The target is TsaE, a tRNA threonylcarbamoyladenosine biosynthesis protein from Aquificota.

Target sequence: MKIEINSLKELKEFTTKLIECLKGNEIILLYGNLGAGKTTFTKYLVSSINPELEDEVNSPTFTVMNIYETEKFTIYHIDLYRVKEFDITDIVGTGIIVIEWSEYINLEDIDNPVLRIKIDMKGDKRVLNIDFNDSYYMKECLNNYLKGQSP

Starting minibinder: NPIPGISAENFPDITVSEALDALARLRRQIDLMEARIARELARGPGAGVERRLGRYRRLHRFYRDQAAAIRAVLLERLANGHSPEDDPRRRR

Here is the predicted structure of the unmutated complex.
Amino acid sequence: MKIEINSLKELKEFTTKLIECLKGNEIILLYGNLGAGKTTFTKYLVSSINPELEDEVNSPTFTVMNIYETEKFTIYHIDLYRVKEFDITDIVGTGIIVIEWSEYINLEDIDNPVLRIKIDMKGDKRVLNIDFNDSYYMKECLNNYLKGQSP
Amino acid sequence: NPIPGISAENFPDITVSEALDALARLRRQIDLMEARIARELARGPGAGVERRLGRYRRLHRFYRDQAAAIRAVLLERLANGHSPEDDPRRRR
Repeated sequence: MKIEINSLKELKEFTTKLIECLKGNEIILLYGNLGAGKTTFTKYLVSSINPELEDEVNSPTFTVMNIYETEKFTIYHIDLYRVKEFDITDIVGTGIIVIEWSEYINLEDIDNPVLRIKIDMKGDKRVLNIDFNDSYYMKECLNNYLKGQSP
Repeated sequence: NPIPGISAENFPDITVSEALDALARLRRQIDLMEARIARELARGPGAGVERRLGRYRRLHRFYRDQAAAIRAVLLERLANGHSPEDDPRRRR
């Protein structure tokens, strides 16, 4: 699934819809170069539930993992840029796990739903390339968003 | 087994400002784990309590160890004279 994002408003509209499609046990893997918008994506994912938390969402580069308690989900925000080996076994299934720099994560024995989002810059736009990794319920839920976007 | 340790060697280039910000954020996470532990203990025995307590205690240790590692880097930089001469407000 490919989605073009032309503004922060459109990014927030997407994250609002995505939150409606999540069950609370998903792993979201974010890919993209530095400055592509991985932390901004996570910021709007959290603030789509609890707007007052928006300013608390920052890059977990030096904390490795930040935990946000929202009204709907616990959200684990992980950055693997500086810590290549990080075991998520303890937190799998206890909330939404969002991983920046996810090239380094091993999910070999994890059966939880995985969503892969690659954020590419195209001039002043962003393109989200989404792989649902066999999670048909998320694909069906987000299809209504795509129909509104006019592919 | 605990979440793999994070040491000062993971952050060789962290600035004083970044270290202070990270320590503030780690304190918030430590407080959260302490609140979760206290809540479970107040509820007493029940299904899943031991598993959740184990998880919260491991996360609590993870954040405390990480804060200690970053604090060690901060103190090392201050001991090596970085702060007074590297702070633009103090160079004037």

All structures and binding changes described here are computed predictions, not laboratory measurements.

## Step 1: Positions 10 and 55

N10->D/R55->Q scores below the starting sequence, which remains the working design. In the binder's N-terminal loop, residue 10 trades packing against target V83 for a backbone hydrogen bond with target R82. In helix 2, glutamine hydrogen-bonds to the backbone of target D90 but loses arginine's contact with T94. Removing a positive charge beside that aspartate may contribute.

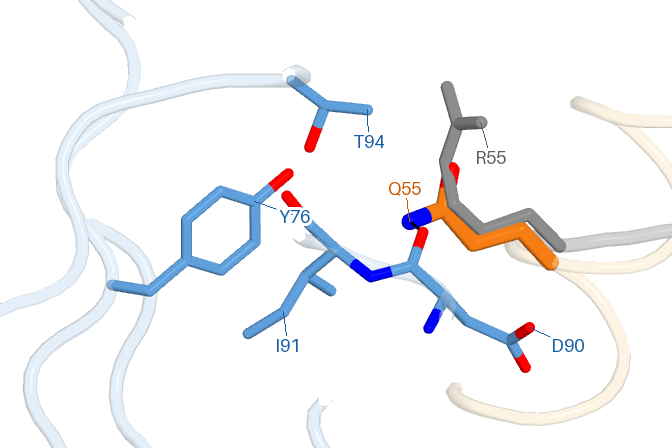
R55->Q near target D90, I91 and T94, with the old side chain gray, the new one orange and target residues blue. Throughout, dashed lines are the polar contacts of just the one model drawn; the text follows the consensus of the predictions, so the two can differ.

## Step 2: Positions 25 and 58

R25->L/R58->K leaves predicted binding about the same and is not kept. Leucine in helix 1 retains the contact with target N58 and adds T63, while lysine in helix 2 preserves the salt bridge to target D90. Either positive side chain appears to serve there.

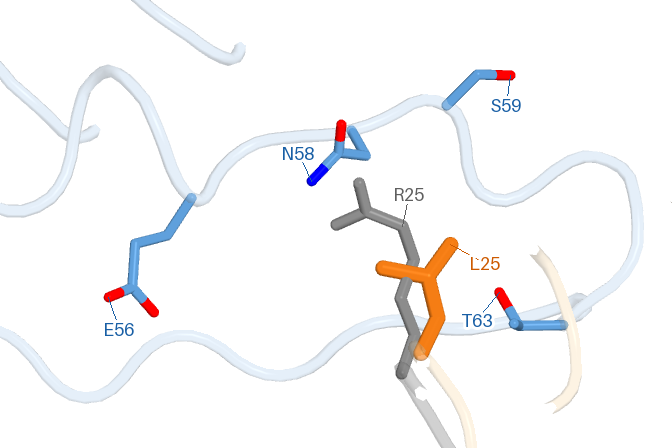
R25->L beside target N58 and T63.

## Step 3: Positions 36 and 58

R36->T/R58->Y is predicted to weaken binding greatly. The arginines, one on each helix, form salt bridges with target E69 and D90, and neither replacement is charged. Losing both pairings is a plausible cause, although the variant cannot be placed reliably on the target.

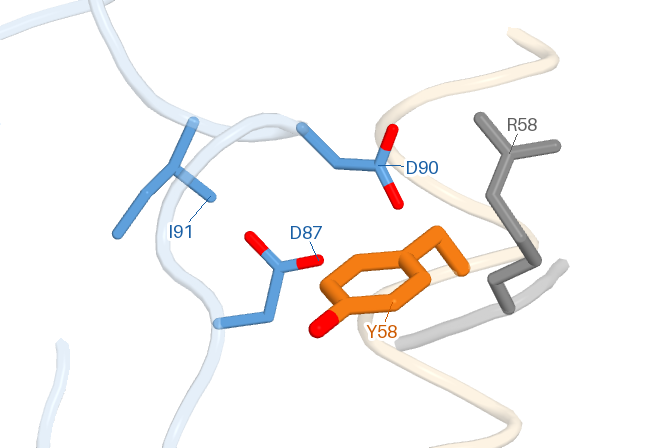
R58->Y near target D87, D90 and I91.

## Step 4: Positions 32 and 36

For L32->N/R36->E, both in helix 1, the predicted effect is negative. Asparagine gives up leucine's packing against target I67 and E69, and glutamate puts a negative charge beside E69, probably turning attraction into repulsion. Binder R28 also loses its salt bridge to target E56.

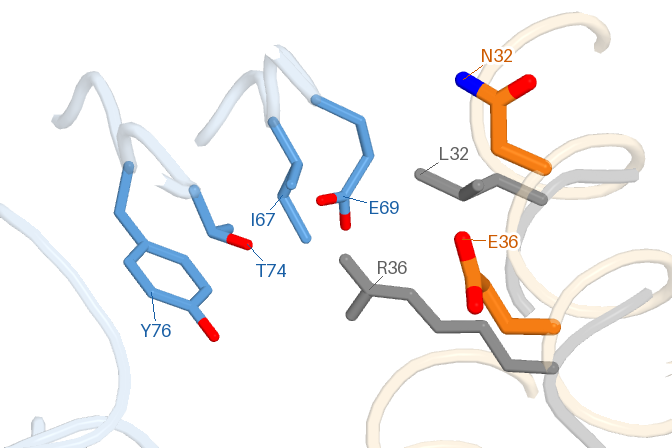
L32->N/R36->E with target I67 and E69.

## Step 5: Positions 36 and 59

R36->K/L59->F scores about level with the working design, which is retained. Lysine maintains the salt bridge to target E69. In helix 2, phenylalanine rests against target M65, I67 and I91, which leucine only grazes. Binder Y63 and N10, however, lose packing contacts, perhaps offsetting the gain.

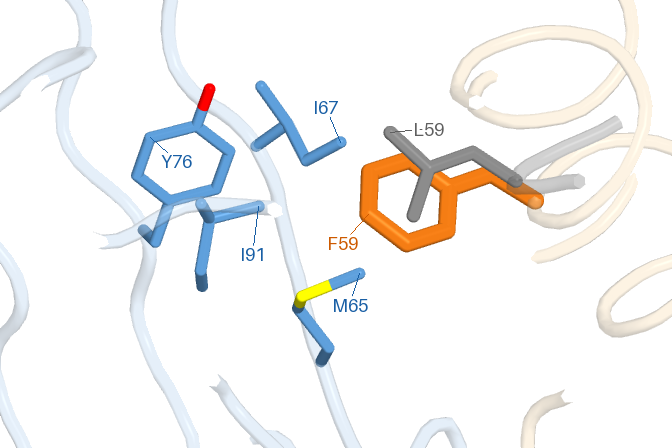
L59->F among target M65, I67 and I91.

## Step 6: Positions 4 and 14

With the loop substitutions P4->R/I14->R, the design is far less likely to bind, by the model. In the working design, P4 only brushes target E85 and D87, while I14 lies against target F62. No dependable complex emerges for the variant, but the arginines may disturb both the loop's shape and its hydrophobic packing.

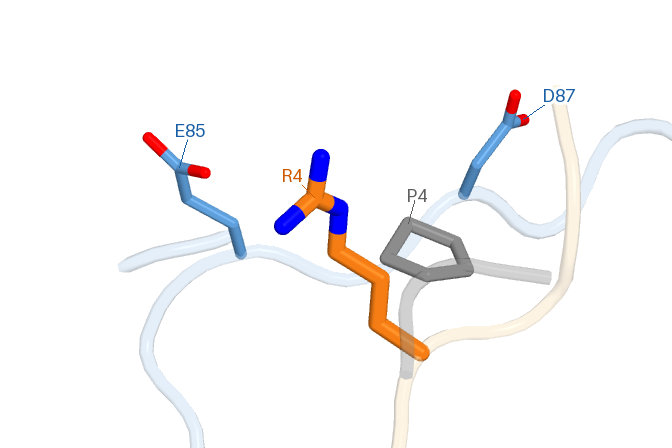
P4->R near target E85 and D87.

## Step 7: Positions 3 and 18

I3->R/E18->H is predicted to impair binding. The loop isoleucine packs against target F86, whereas arginine finds no stable partner. Histidine in helix 1 keeps glutamate's contact with target F62. Elsewhere, binder R28 loses its salt bridge and Q66 its packing against target T63, so the cost may be partly indirect.

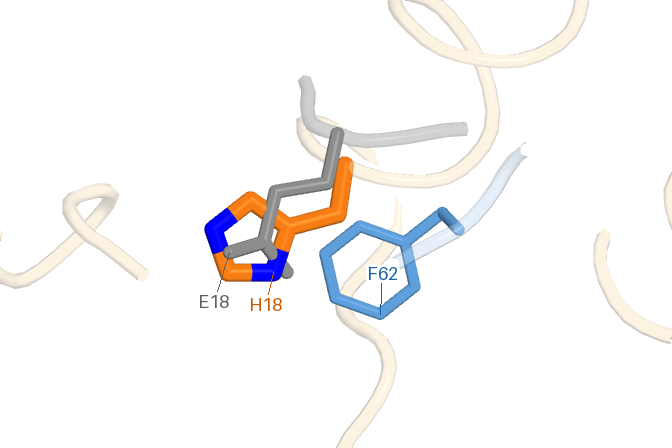
E18->H beside target F62.

## Step 8: Positions 14 and 29

I14->V/Q29->I scores far below the working design, and its placement is uncertain. Binder Q29, in helix 1, ordinarily lies along target strand residues N66 and I67 and hydrogen-bonds to the I67 backbone. An isoleucine side chain cannot make that bond, and valine offers less surface to target F62. Either could matter.

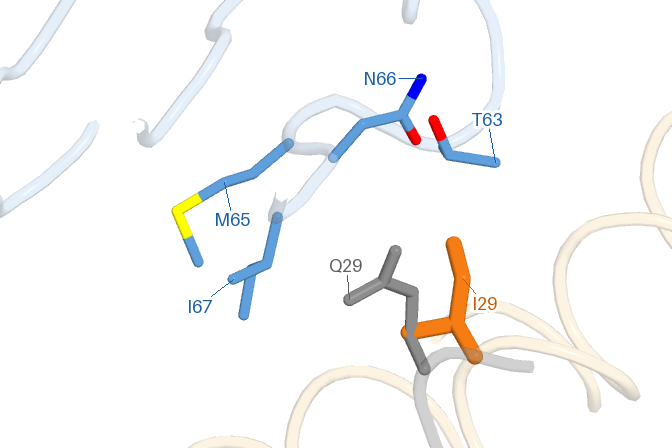
Q29->I alongside target M65, N66 and I67.

## Step 9: Positions 28 and 55

The predicted effect of R28->H/R55->Y is negative. In helix 1, the shorter, mostly neutral histidine scarcely reaches target E56, ending a salt bridge. Tyrosine stays against target D90 and exchanges T94 for I91. Both substitutions remove positive charge near acidic residues, which may explain the result.

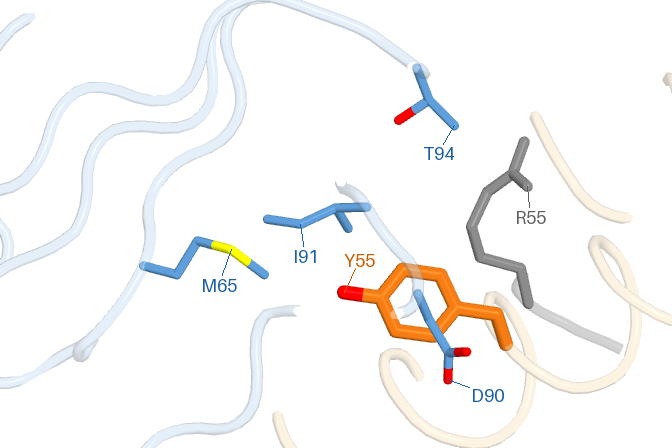
R55->Y near target D90, I91 and T94.

## Step 10: Positions 11 and 14

F11->L/I14->E is predicted to impair binding severely, leaving no trustworthy arrangement of the complex. Both original loop residues contact target F62, and F11 also meets target R82. A smaller side chain and a carboxylate probably cover this aromatic patch poorly. Every variant at position 14 fares badly, though always with a second substitution.

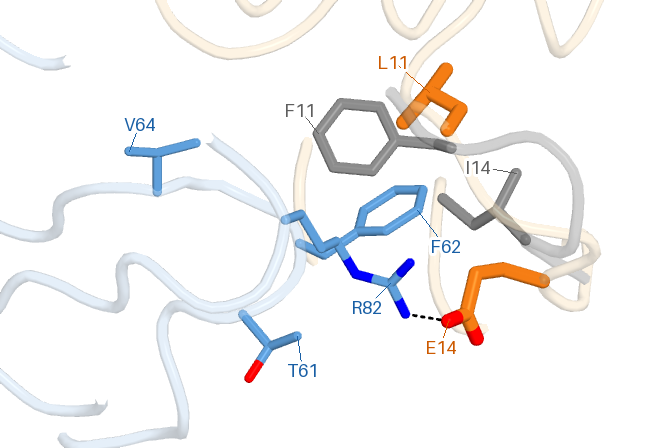
F11->L/I14->E around target F62, V64 and R82.

## Step 11: Positions 3 and 25

I3->A/R25->L scores above the starting sequence and becomes the working design. Leucine again adds target T63 to the N58 contact, while alanine loses isoleucine's packing against target F86. These contacts do not readily explain the gain, since the same leucine belongs to the neutral pair in step 2.

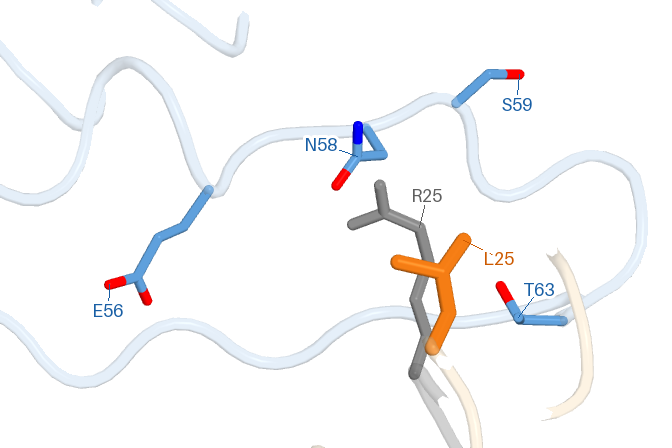
R25->L with target E56, N58, S59 and T63.

## Step 12: Positions 2 and 36

P2->F/R36->H is predicted to strengthen binding, and both substitutions are carried forward. Where the loop proline hardly meets target D87, phenylalanine settles against target M65, F86, D90 and I91, and its backbone hydrogen-bonds to that of D87. Histidine replaces the salt bridge to target E69 with a hydrogen bond. Binder L59, F62 and Q66 also gain packing. Covering a largely hydrophobic patch with a ring is the likeliest benefit, although neither substitution is tested alone.

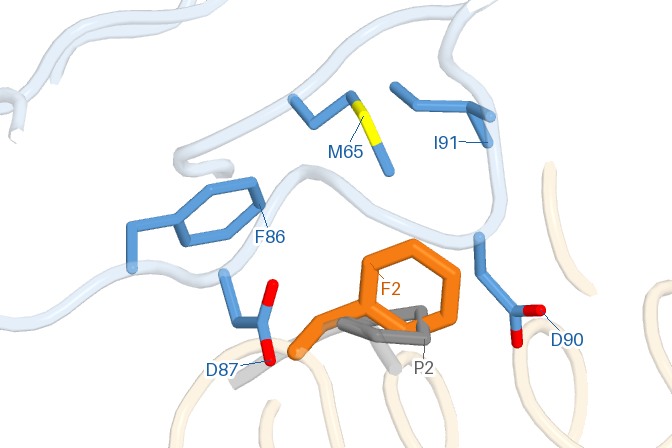
P2->F among target M65, F86, D87, D90 and I91.

## Step 13: Positions 18 and 59

E18->F/L59->Y makes binding much less likely, by the model. In the working design, E18 contacts target F62 and L59 contacts target I67; the variant's contacts cannot be assigned with confidence. Position 59 accepts phenylalanine in step 5, so suspicion falls on the tyrosine hydroxyl or the new ring at position 18.

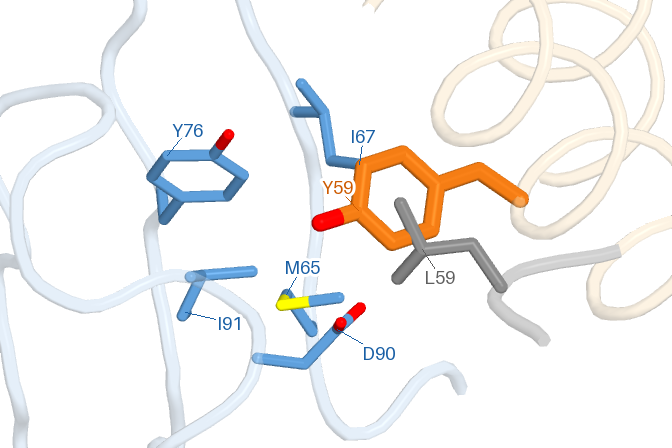
L59->Y near target M65, I67 and I91.

## Step 14: Positions 2 and 10

F2->H/N10->S scores below the working design. Histidine keeps neither phenylalanine's packing nor its backbone bond with target D87, and serine loses asparagine's hydrogen bond to the backbone of target R82. Binder A3, L59 and F62 lose packing too. The more polar ring seems ill suited to the patch around target F86.

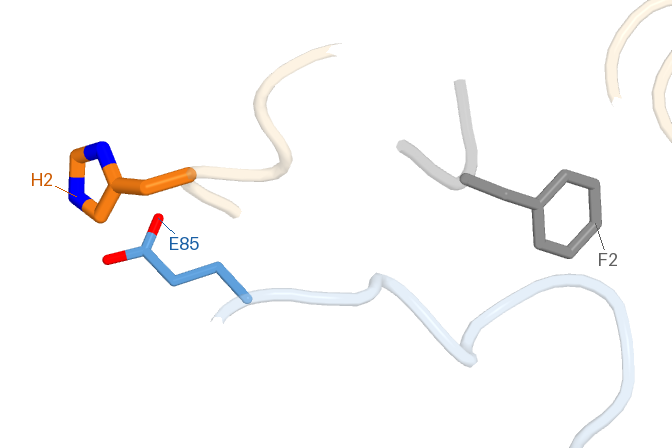
F2->H near target E85, with the old binder laid onto the new pose.

## Step 15: Positions 25 and 63

L25->R/Y63->F is predicted to improve binding and gives the new working design. Restored R25 touches target N58 but not T63. In helix 2, phenylalanine retains packing against target M65 and I67 while giving up tyrosine's hydrogen bond to the M65 backbone. Binder F11 gains target V64, but F2 and Q66 lose some contacts. The hydroxyl appears dispensable, though the contacts leave the improvement unexplained.

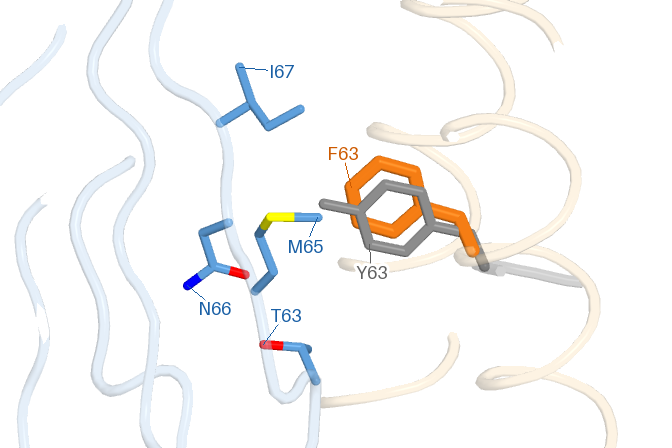
Y63->F beside target M65 and I67.

## Step 16: Positions 11 and 63

For F11->I/F63->L, the predicted effect is negative. Isoleucine still meets target F62 but no longer V64 or R82, and leucine only skims target M65 and I67. Binder F2 and N10 also lose their hydrogen bonds to the target backbone. The smaller aliphatic side chains seem to lack the reach of the rings.

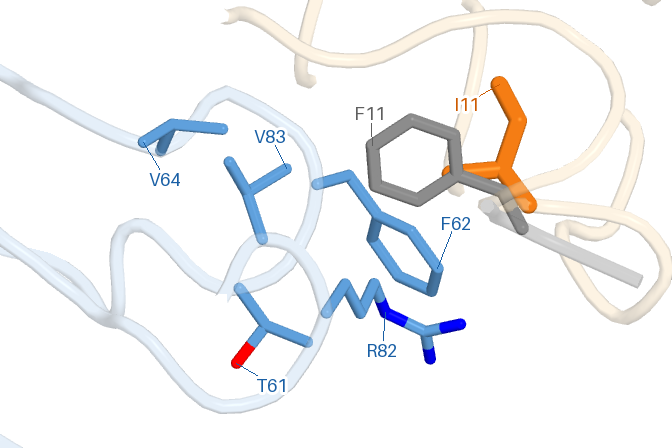
F11->I with target F62, V64 and R82.

## Step 17: Positions 2 and 62

F2->E/F62->Y is predicted to weaken binding sharply. Glutamate abandons the contacts with target F86, D87, D90 and I91, plausibly because a negative charge suits neither hydrophobic nor acidic neighbors. In helix 2, tyrosine keeps target M65 and F86 and hydrogen-bonds to the T63 backbone, but loses V64.

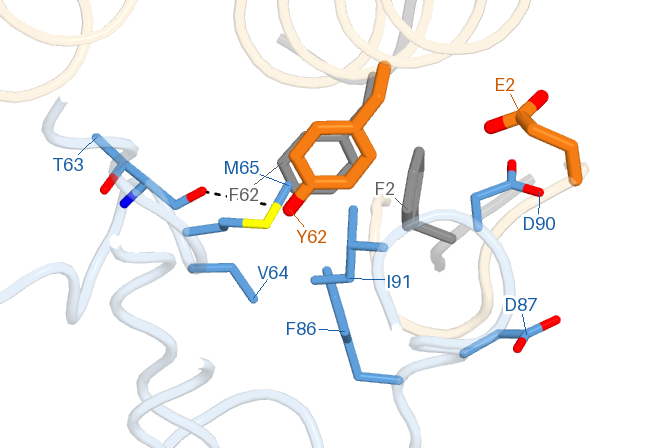
F2->E/F62->Y among target T63, M65, F86 and D90.

## Step 18: Positions 18 and 22

E18->Y/A22->Y, both in helix 1, scores far below the working design. Binder Y22 presses against target F62 and T63, which alanine hardly reaches, but Y18 loses glutamate's contact with F62. Binder Q66 loses its bond to the target F62 backbone, and binder F11 leaves target V64. The added bulk may crowd this target loop.

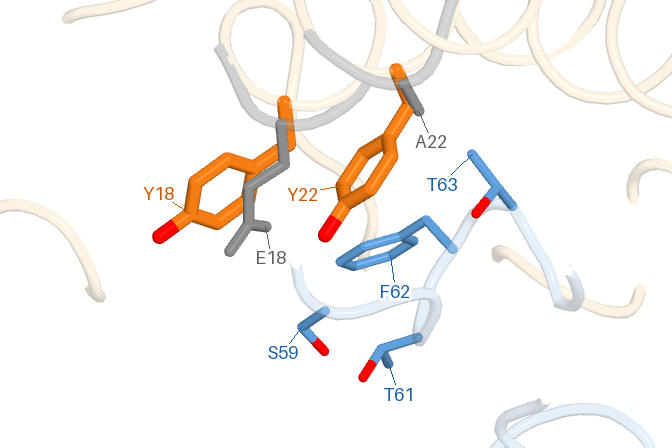
E18->Y/A22->Y near target T61, F62 and T63.

## What the target wants

The best design comes from step 15 and scores far above the start, with a confidently predicted interface. It carries P2->F/I3->A/R36->H/Y63->F.

Final sequence: NFAPGISAENFPDITVSEALDALARLRRQIDLMEAHIARELARGPGAGVERRLGRYRRLHRFFRDQAAAIRAVLLERLANGHSPEDDPRRRR

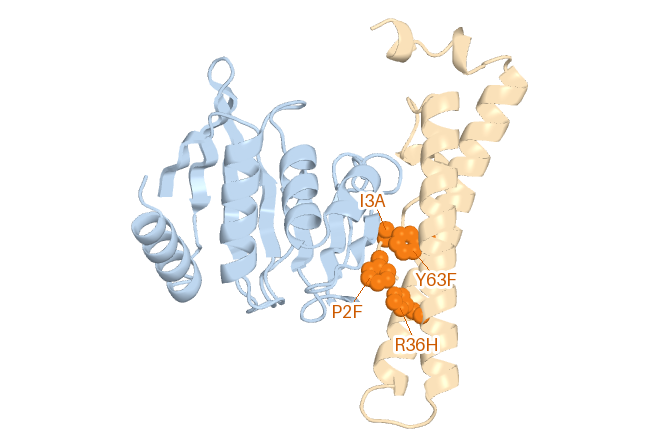
The final complex, with the target pale blue, the binder pale orange and side chains that differ from the start as orange spheres.

The predictions favor a hydrophobic center built around phenylalanines. Binder F2 covers target F86 and I91, with a small A3 alongside. Binder F11 and I14 meet target F62, while binder L59, F62 and F63 cover target V64, M65 and I67.

Around this center, they favor polar partners: binder Q29, Q66 and N10 for the target backbone, arginines at 28 and 55 and arginine or lysine at 58 near target E56 and D90, and histidine, arginine or lysine at 36 for target E69.

Because substitutions come in pairs, individual penalties remain inferences. Even so, the predictions argue against charged residues at binder positions 2 and 14, an acid facing target E69, smaller aliphatic replacements for the rings at 11 and 63, and bulky rings at 18 and 22.